Designing an antibody Fv against nucleoid-associated protein SAV_4556

Target, SAV_4556 (residues written without a prefix): MIPGGGQPNMQQLLQQAQKMQQDLANAQEELARTEVEGQAGGGLVKATVTGSGELRALVIDPKAVDPEDTETLADLVVAAVQAANENAQALQQQKLGPLAQGLGGGGIPGLPF

Starting Fv (H: heavy, L: light, each chain numbered sequentially): VH: EVQLLESGGGLVQPGGSLRLSCAASGFTLSRKAMSWVRQAPGKGLEWVSAIIGSGGDTYYADSVKGRFTISRDNSKNTLYLQMNSLRAEDTAVYYCAKGLARLRYWGQGTLVTVSS VL: DIQMTQSPSSLSASVGDRVTITCRASQSIGRSLNWYQQKPGKAPKLLIYAGSLLGSGVPSRFSGSGSGTDFTLTISSLQPEDFATYYCQQFYKLDPTTFGQGTKVEIK

In silico complex, binder last:
């Protein structure tokens, strides 16, 4: 059932949309400042990414470094970065999931109808 | 030329022990990532164990953890898999391979049969 | 652990056919997937790494595609020497790395 509102209902919906838009922007800024870590090889390589997925740091244990076996180091780096990105995606869902639910399905299709 | 040669397979009773060897040639095995992968007869591939670094970093599949030990002897350029408390489900061809994620060089495999 | 499910379990095809084998991961693995070929009585051989990159000496009729959970190995024109079993392997998590159950390709 569509609520039988006129201009007051439209104004309320617009204010809610503006609030949600600001909350989304704030969450995205927080994600860009928050760092999460992933690792591989039992900690031989640790990667740090932001909640938005930007790679910020790699820490590589010298035990993982062999000039005659660069493929192993590359494998460990890829795995650590991917683990960090998985944690960033979990953080994104945690921060943005509630906001997406608030925007979910109820869009603004032809209001008042 | 990189070559890996497994040995030490055979028939063993449940609860028994066996040590597999993998002799490496064409590269120095020290600090390189090395893996054991097994294949039960008529079945697919199952990762078993890996070792990286100077010998302190070892990894095991849950199905073998506590029973199998990966090690290497750099002076002999040889990788080992010590298998204890063997079970029928450990019956497989055991391959050693050079690598961790990308298994580029493989040995020919050695058959381990665990049967009464 | 990440389960890898291949389909079909086996197939028969004629020389010159286009063959497609699929592999599905139980969670997203990005492009962290390899393909191996294993001929009877031989060790596996790396064909494709990281989803789509050809291994050394691998003929260009082999290609890999996909990302996330769904991956495909394609043989554009099947040759008699392509009779083998094919395995996918995820390396997104290395403890453990896991393989699909295999797809046997038979030449008719």
């Amino acid at each position: 059932m569509i609520p039988g509102g006129g201009q007051p209902n439209m104004q309320q919906l617009l204010q809610q949309a503006q609030k949600m838009q600001q909350d989304l922007a704030n969450a995205q800024e927080e994600l860009a400042r928050t760092e999460v870590e992933g690792q591989a090889g039992g900690g031989l390589v640790k990667a740090t990414v932001t909640g938005s997925g930007e790679l910020r740091a790699l820490v590589i244990d010298p035990k993982a470094v062999d000039p005659e076996d660069t493929e192993t180091l590359a494998d460990l780096v890829v795995a650590a970065v991917q683990a960090a990105n998985e944690n960033a995606q979990a953080l994104q869902q945690q921060k943005l999931g509630p906001l997406a639910q608030g925007l979910g399905g109820g869009g603004i299709p032809g209001l008042p109808f | 030329e990189v070559q890996l040669l497994e040995s030490g397979g055979g028939l063993v009773q449940p609860g028994g022990s066996l040590r597999l060897s993998c002799a490496a040639s064409g590269f120095t095995l020290s600090r390189k990532a090395m893996s054991w992968v097994r294949q039960a007869p008529g079945k697919g591939l199952e990762w078993v164990s890996a070792i990286i670094g100077s010998g302190g970093d070892t990894y095991y599949a849950d199905s073998v953890k506590g029973r199998f030990t990966i090690s290497r002897d750099n002076s002999k350029n040889t990788l080992y898999l010590q298998m204890n408390s063997l079970r029928a489900e450990d019956t497989a061809v055991y391959y050693c391979a050079k690598g961790l994620a990308r298994l580029r060089y493989w040995g020919q495999g050695t058959l381990v049969t665990v049967s009464s | 652990d990440i389960q890898m499910t291949q389909s079909p379990s086996s197939l028969s095809a004629s020389v010159g056919d286009r063959v497609t084998i699929t592999c599905r991961a139980s969670q997203s693995i990005g492009r962290s997937l390899n393909w191996y070929q294993q001929k009877p009585g031989k060790a596996p051989k790396l064909l494709i790494y990281a989803g789509s990159l050809l291994g050394s000496g691998v003929p260009s009729r082999f290609s890999g595609s996909g990302s996330g959970t769904d991956f495909t190995l394609t043989i554009s024109s099947l040759q008699p020497e392509d009779f083998a079993t094919y395995y996918c392997q995820q390396f997104y998590k290395l403890d453990p790395t896991t393989f699909g159950q295999g797809t046997k390709v038979e030449i008719k």

All structures and outcomes here are computed predictions, and none has been measured in a laboratory.

1. Q: What does H:Asp57Val + L:Ser32Leu + L:Tyr92Phe do to the starting design? A: Predicted affinity rises sharply, and this variant becomes the parent sequence. L:Leu32, in CDR-L1, trades serine's hydrogen bond to Gln82 for packing against the target's helical Val78, Ala79 and Gln82. In CDR-L3, L:Phe92 gives up hydrogen bonds to Gln82 and Glu86 but still lies against both and adds Ala83. In CDR-H2, H:Val57 contacts Lys63, where aspartate met Leu44. Better nonpolar coverage of the helix and one less negative charge near an acidic target may both help, but no mutation can be credited alone.

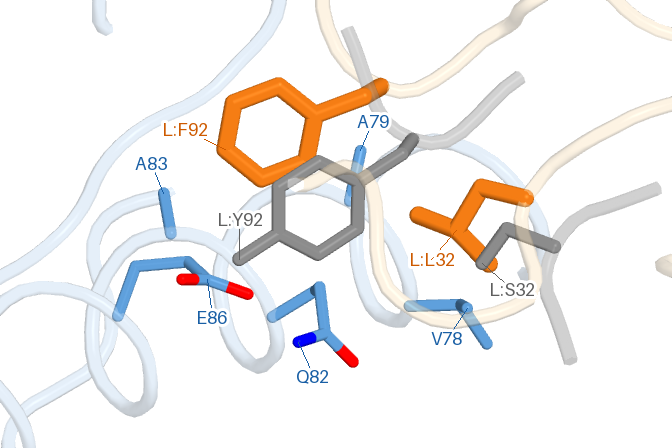
L:Tyr92Phe and L:Ser32Leu beside Val78, Ala79, Gln82, Ala83 and Glu86, with old side chains gray, new ones orange and target residues blue. These views use one predicted model apiece and draw its polar contacts as dashes; some don't hold up in repeat predictions, and the text doesn't count them.

2. Q: How does L:Gly30Arg + L:Leu32Phe + L:Phe92Lys fare? A: It is predicted to be very damaging, so the parent sequence stays. L:Phe32 loses leucine's contact with Ala79, and L:Lys92 forms a salt bridge to Glu86 but leaves Ala83. L:Arg30 only grazes the target, while the hydrogen bond from L:Ser28 to Glu86 and the salt bridge from H:Arg102 to Glu71 disappear. New CDR-H2 contacts do not compensate, perhaps because covering the helix's alanines matters more.

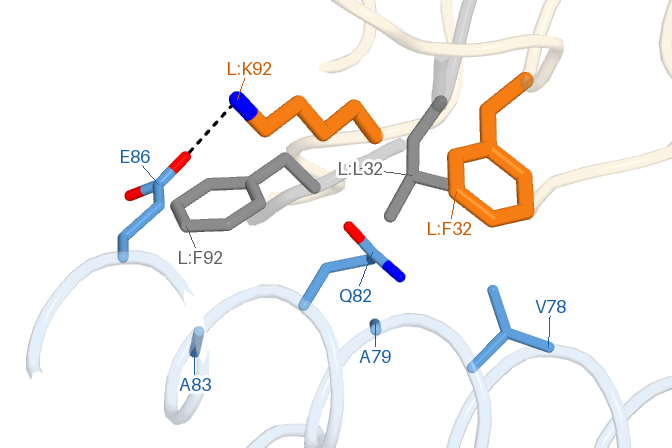
L:Phe92Lys and L:Leu32Phe with target Val78, Ala79, Gln82, Ala83 and Glu86.

3. Q: What follows from L:Ile29Pro + L:Gly30Asn in CDR-L1? A: Predicted affinity falls, and the variant is dropped. L:Asn30 rests against Gln82, which glycine only brushed, but L:Pro29 makes no lasting contact. L:Ser28 loses its hydrogen bond to Glu86, and L:Leu94 its packing against Leu76. Adding proline and removing glycine both restrict the backbone, which may disturb the loop's shape.

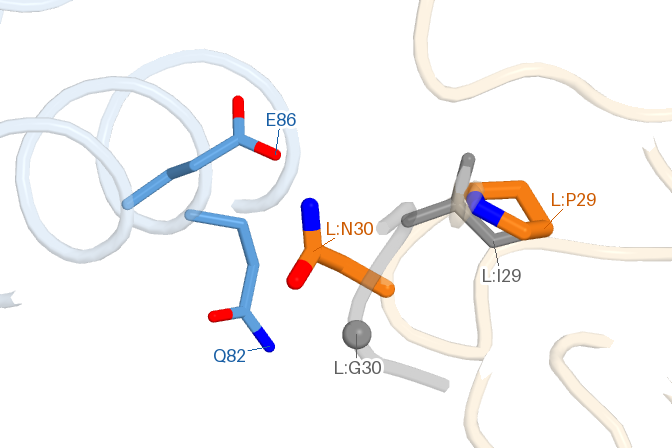
L:Gly30Asn and L:Ile29Pro with target Gln82 and Glu86.

4. Q: What is the effect of L:Leu94Val + L:Pro96Ala in CDR-L3? A: The pair is predicted to be advantageous and joins the parent sequence. L:Leu94 packed against Leu76, whereas the shorter valine only skims Ala40, Gly41, Leu76 and Ala79. Neither L:Pro96 nor its replacement holds a target contact. The contacts do not explain this gain.

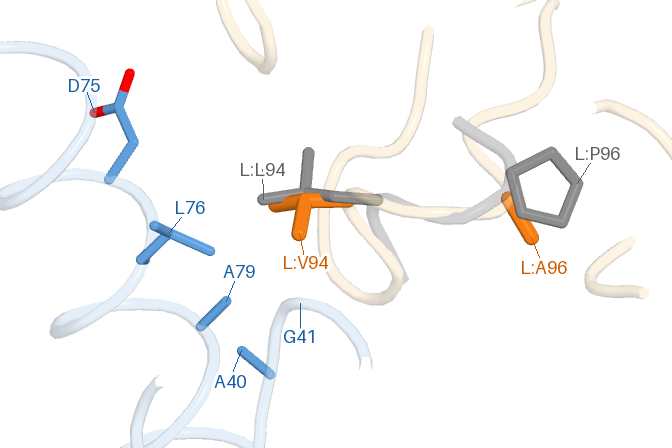
L:Leu94Val and L:Pro96Ala with target Ala40, Gly41, Leu76 and Ala79.

5. Q: What happens with H:Arg102His + L:Gly30His? A: Predicted affinity falls steeply, and neither mutation is kept. In CDR-H3, H:Arg102 formed salt bridges with Glu71 and Asp75, which the shorter, mostly neutral histidine hardly reaches here. L:His30 gains hydrogen bonds and packing with Gln82. The lost charge pairing, the lost glycine or both could be responsible.

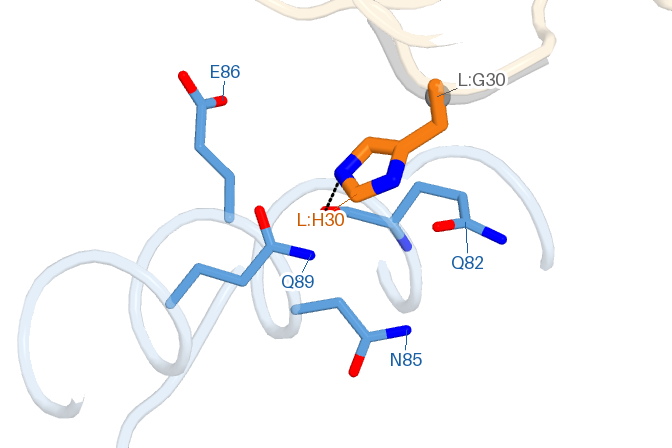
L:Gly30His with target Gln82, Asn85, Glu86 and Gln89.

6. Q: How does H:Arg104Lys + L:Ile29Val compare with the parent sequence? A: Predicted affinity is about the same, and the parent sequence stands. H:Lys104 in CDR-H3 preserves the salt bridge to Glu71, though without arginine's packing. L:Val29, like isoleucine, stays at the fringe near Gln82. Either positive side chain appears to serve opposite Glu71.

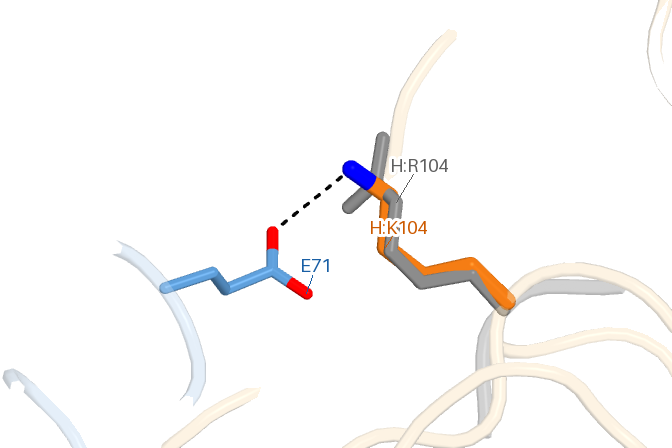
H:Arg104Lys with target Glu71.

7. Q: What about H:Arg104Lys + L:Gly55Gln? A: It is predicted to be tolerated, with no real change, and is not adopted. Lysine again pairs with Glu71, and in CDR-L2 neither L:Gly55 nor glutamine engages the target. This supports the idea that the charge of H:Arg104 matters more than its shape.

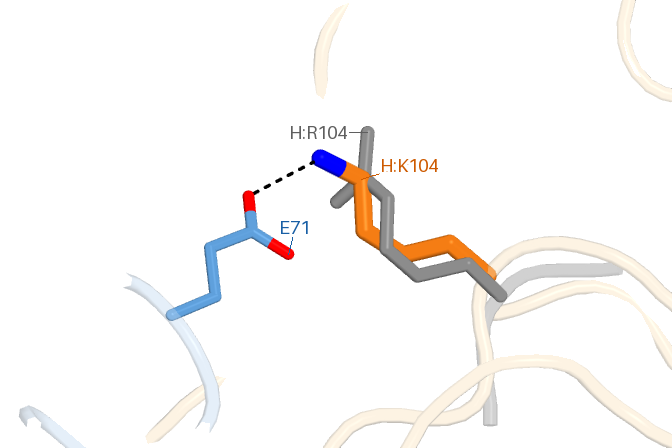
H:Arg104Lys opposite Glu71 of the target.

8. Q: What does L:Gly30Leu + L:Leu32Phe do? A: A large fall in predicted affinity rules it out. L:Leu30 settles against Gln82, but L:Phe32 again misses Ala79, although L:Val94 now reaches it. Contacts from L:Phe92 to Ala83, L:Ser28 to Glu86 and H:Val57 to Lys63 are lost. Extra bulk in CDR-L1 may spoil the fit against the helix, though as in variant 2 these two positions change together.

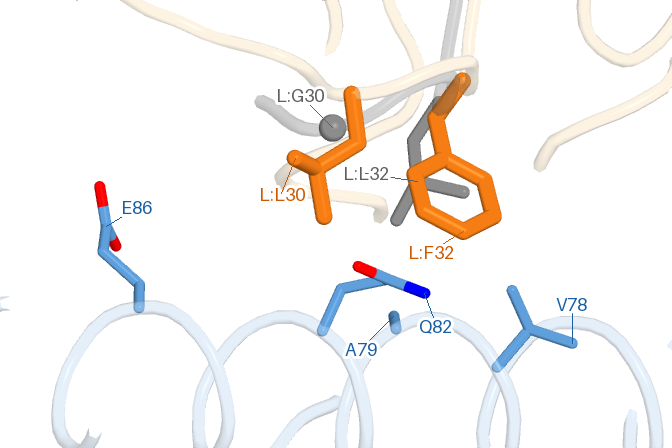
L:Leu32Phe and L:Gly30Leu with target Val78, Ala79, Gln82 and Glu86.

9. Q: How does H:Ile52Met + H:Ser54Ile + L:Asp95Met turn out? A: It is predicted to be damaging and is set aside. The original residues touched the target only lightly. Now H:Met52 packs against Leu44, Ala64 and Thr72, H:Ile54 against Asp66, and L:Met95 against Gly41. The added contacts do not account for the decline, though a nonpolar side chain might deprive charged Asp66 of water.

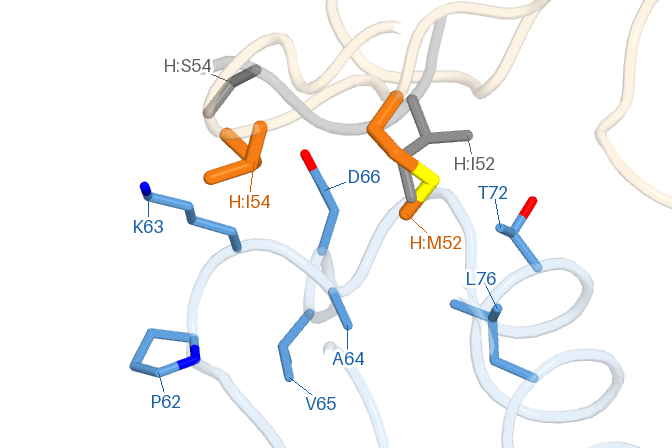
H:Ile52Met and H:Ser54Ile with target Ala64, Asp66, Thr72 and nearby residues.

10. Q: What comes of H:Leu100Gly + L:Ser28Asn? A: Predicted affinity falls, leaving the parent sequence in place. H:Leu100 in CDR-H3 covered Thr72 and Leu76, while glycine keeps just a faint touch on Thr72. L:Asn28 lies against Glu86 without serine's hydrogen bond. Lost hydrophobic cover and the lost bond are both plausible costs, which new contacts from H:Ser54 and L:Phe91 do not offset.

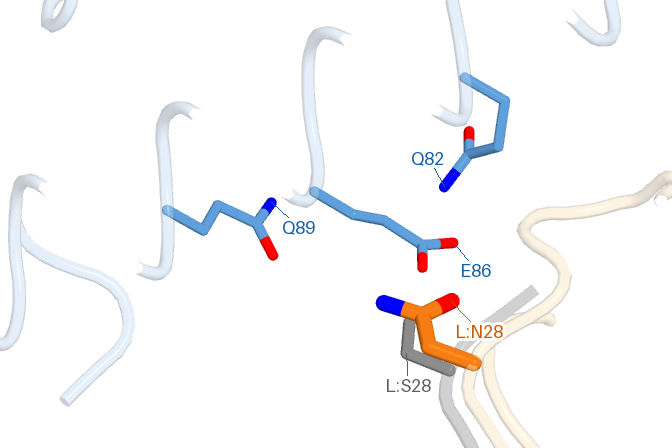
L:Ser28Asn with target Gln82, Glu86 and Gln89.

11. Q: What is the result of H:Lys32Asn + H:Ser54Asn + H:Arg102His? A: Predicted affinity holds roughly level, and the parent sequence is retained. In CDR-H1, H:Asn32 keeps contact with Asp69 but loses lysine's salt bridge and hydrogen bond to Glu68. H:Asn54 gains hydrogen bonds to the backbone of Pro62 and Val65 and packs against Lys63. Unlike in variant 5, H:His102 hydrogen-bonds to Glu71 and Asp75. These polar contacts may make up for the missing salt bridges.

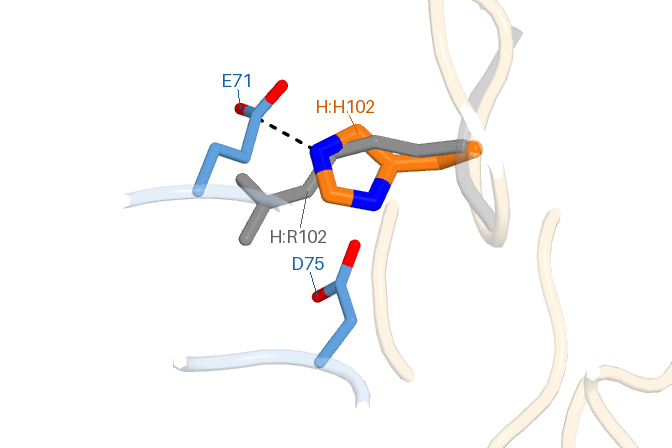
H:Arg102His with target Glu71 and Asp75.

12. Q: How does the design respond to H:Arg31Lys + H:Gly53Ile + H:Arg102Glu? A: The combination is predicted to be damaging and is discarded. H:Lys31 in CDR-H1 still meets Glu68 but lacks arginine's salt bridge to Asp66. H:Glu102 puts a negative charge beside Glu71 and Asp75, where arginine paired with them. Repulsion and lost salt bridges probably outweigh the packing that H:Ile53 adds along Lys63 to Asp66.

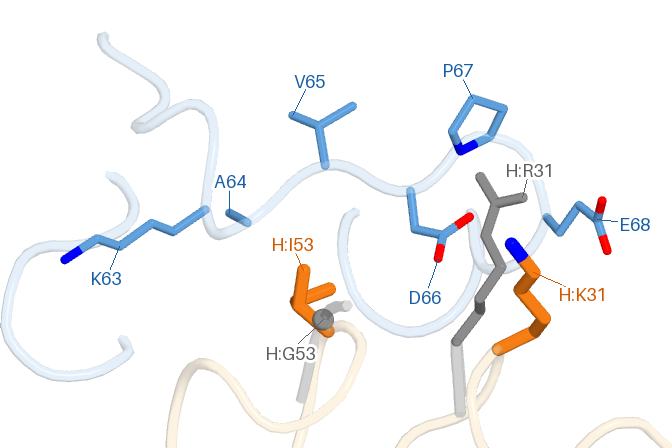
H:Arg31Lys and H:Gly53Ile with the target stretch from Lys63 to Glu68.

13. Q: What does L:Ile29Val + L:Tyr49Phe + L:Val94Ile change? A: Predicted affinity hardly moves, so nothing is carried forward. The framework residue L:Phe49 stays against Asp75 but lacks the hydroxyl that bonded to it. L:Ile94 packs against Asp75, Leu76 and Ala79 more fully than valine, and L:Val29 remains peripheral. A loss and a gain may cancel, or each may matter little.

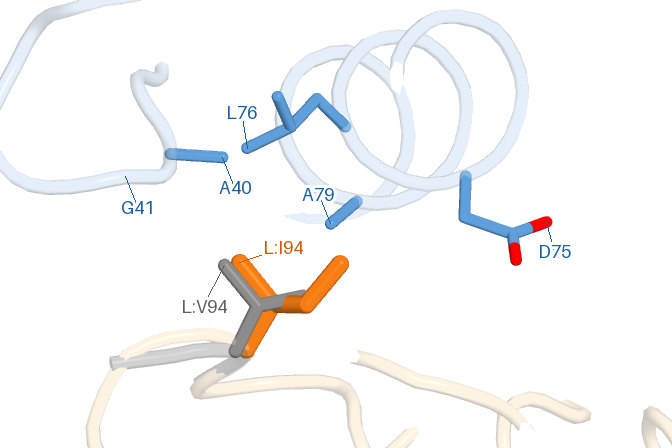
L:Val94Ile with target Ala40, Gly41, Asp75, Leu76 and Ala79.

14. Q: Where does H:Ile52Leu + L:Phe92Tyr lead? A: The pair is predicted to be tolerated without benefit, and the parent sequence stays. H:Leu52 sits as loosely against the target as isoleucine did. L:Tyr92 covers Gln82, Ala83 and Glu86 just as phenylalanine does. The ring seems to be what counts, suggesting that removing this hydroxyl was not the main gain in variant 1.

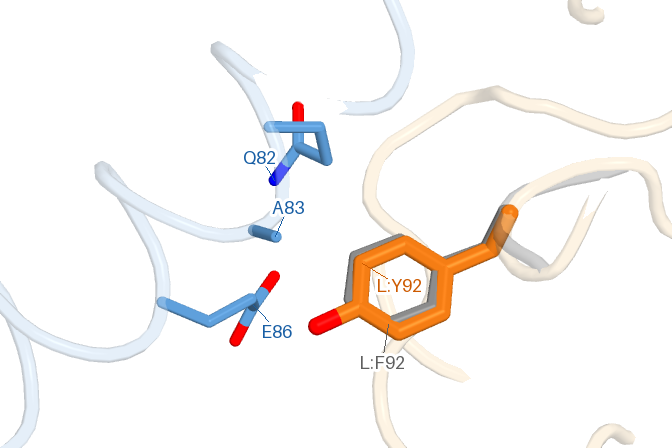
L:Phe92Tyr with target Gln82, Ala83 and Glu86.

15. Q: What happens with H:Arg31Glu + L:Ile29Asp + L:Asp95Gly? A: Predicted affinity falls a long way, and the variant is rejected. H:Glu31 faces Asp66 with a like charge in place of a salt bridge, L:Asp29 sits at the edge of Glu86, and L:Gly95 loses a light touch on Gly42. The Fv shifts on the target, and H:Lys32, H:Val57 and H:Leu100 each lose a contact. Repulsion from the acidic surface is a likely cause.

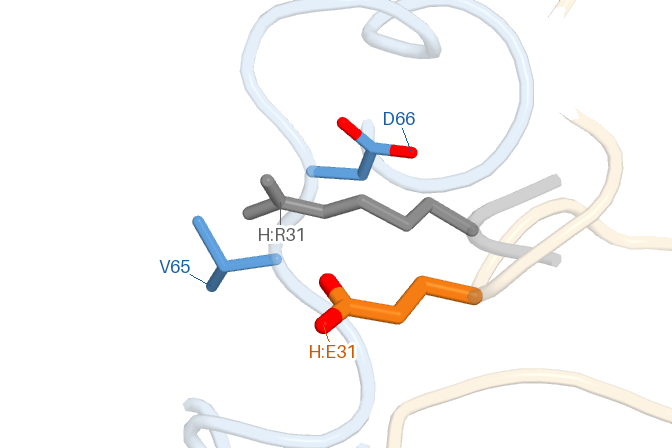
H:Arg31Glu with target Val65 and Asp66, the old binder superposed on the new pose.

16. Q: How does H:Arg102Ser + L:Phe92Tyr fare? A: Predicted affinity falls, and the parent sequence is kept. H:Ser102 hydrogen-bonds to Asp75 but gives up the salt bridges to Glu71 and Asp75. L:Tyr92 retains phenylalanine's contacts and was tolerated in variant 14, so the small, uncharged serine is the likelier cause.

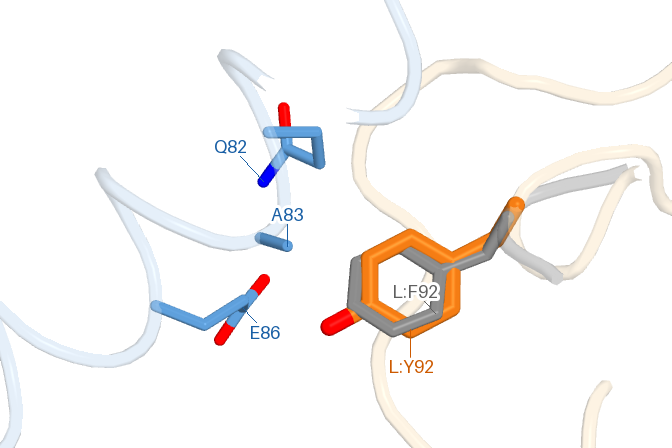
L:Phe92Tyr beside Gln82, Ala83 and Glu86 of the target.

The best design overall is variant 4, which carries H:Asp57Val + L:Ser32Leu + L:Tyr92Phe + L:Leu94Val + L:Pro96Ala. Its predicted affinity is far above that of the starting design, and its interface is modelled with confidence.

Final Fv: VH: EVQLLESGGGLVQPGGSLRLSCAASGFTLSRKAMSWVRQAPGKGLEWVSAIIGSGGVTYYADSVKGRFTISRDNSKNTLYLQMNSLRAEDTAVYYCAKGLARLRYWGQGTLVTVSS VL: DIQMTQSPSSLSASVGDRVTITCRASQSIGRLLNWYQQKPGKAPKLLIYAGSLLGSGVPSRFSGSGSGTDFTLTISSLQPEDFATYYCQQFFKVDATTFGQGTKVEIK

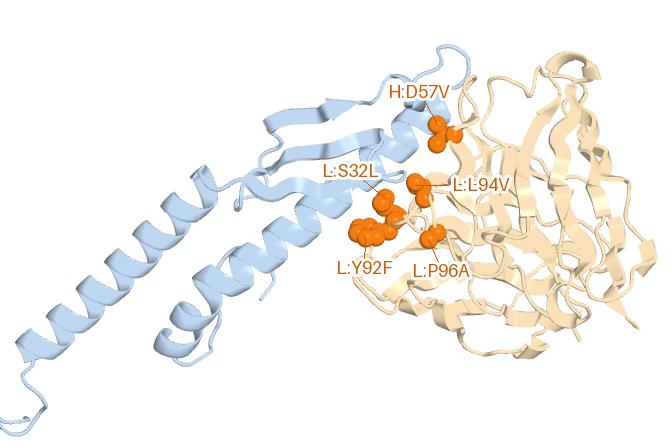
The whole final complex, with the target pale blue, the binder pale orange and side chains that differ from the start as orange spheres.

The predictions favor a heavy chain that meets the target's acidic stretch with positive charge: H:Arg31 at Asp66, H:Lys32 at Glu68, H:Arg102 at Glu71 and Asp75, and H:Arg104 or lysine at Glu71. Neutral replacements at H:Lys32 and H:Arg102 break even only in a variant that gains other hydrogen bonds. Along the helical surface, the predictions favor fitted nonpolar side chains: H:Leu100 over Thr72 and Leu76, L:Leu32 over Val78 and Ala79, and L:Phe92 or tyrosine over Ala83. They also favor keeping L:Ser28 bonded to Glu86.

The changes to avoid, judging from variants with several mutations each, are acidic replacements for H:Arg31 or H:Arg102, a bulky ring in place of L:Leu32, and removal of the H:Leu100 side chain. Every variant that replaces L:Gly30 also has lower predicted affinity, even when the new side chain makes more contact with the target.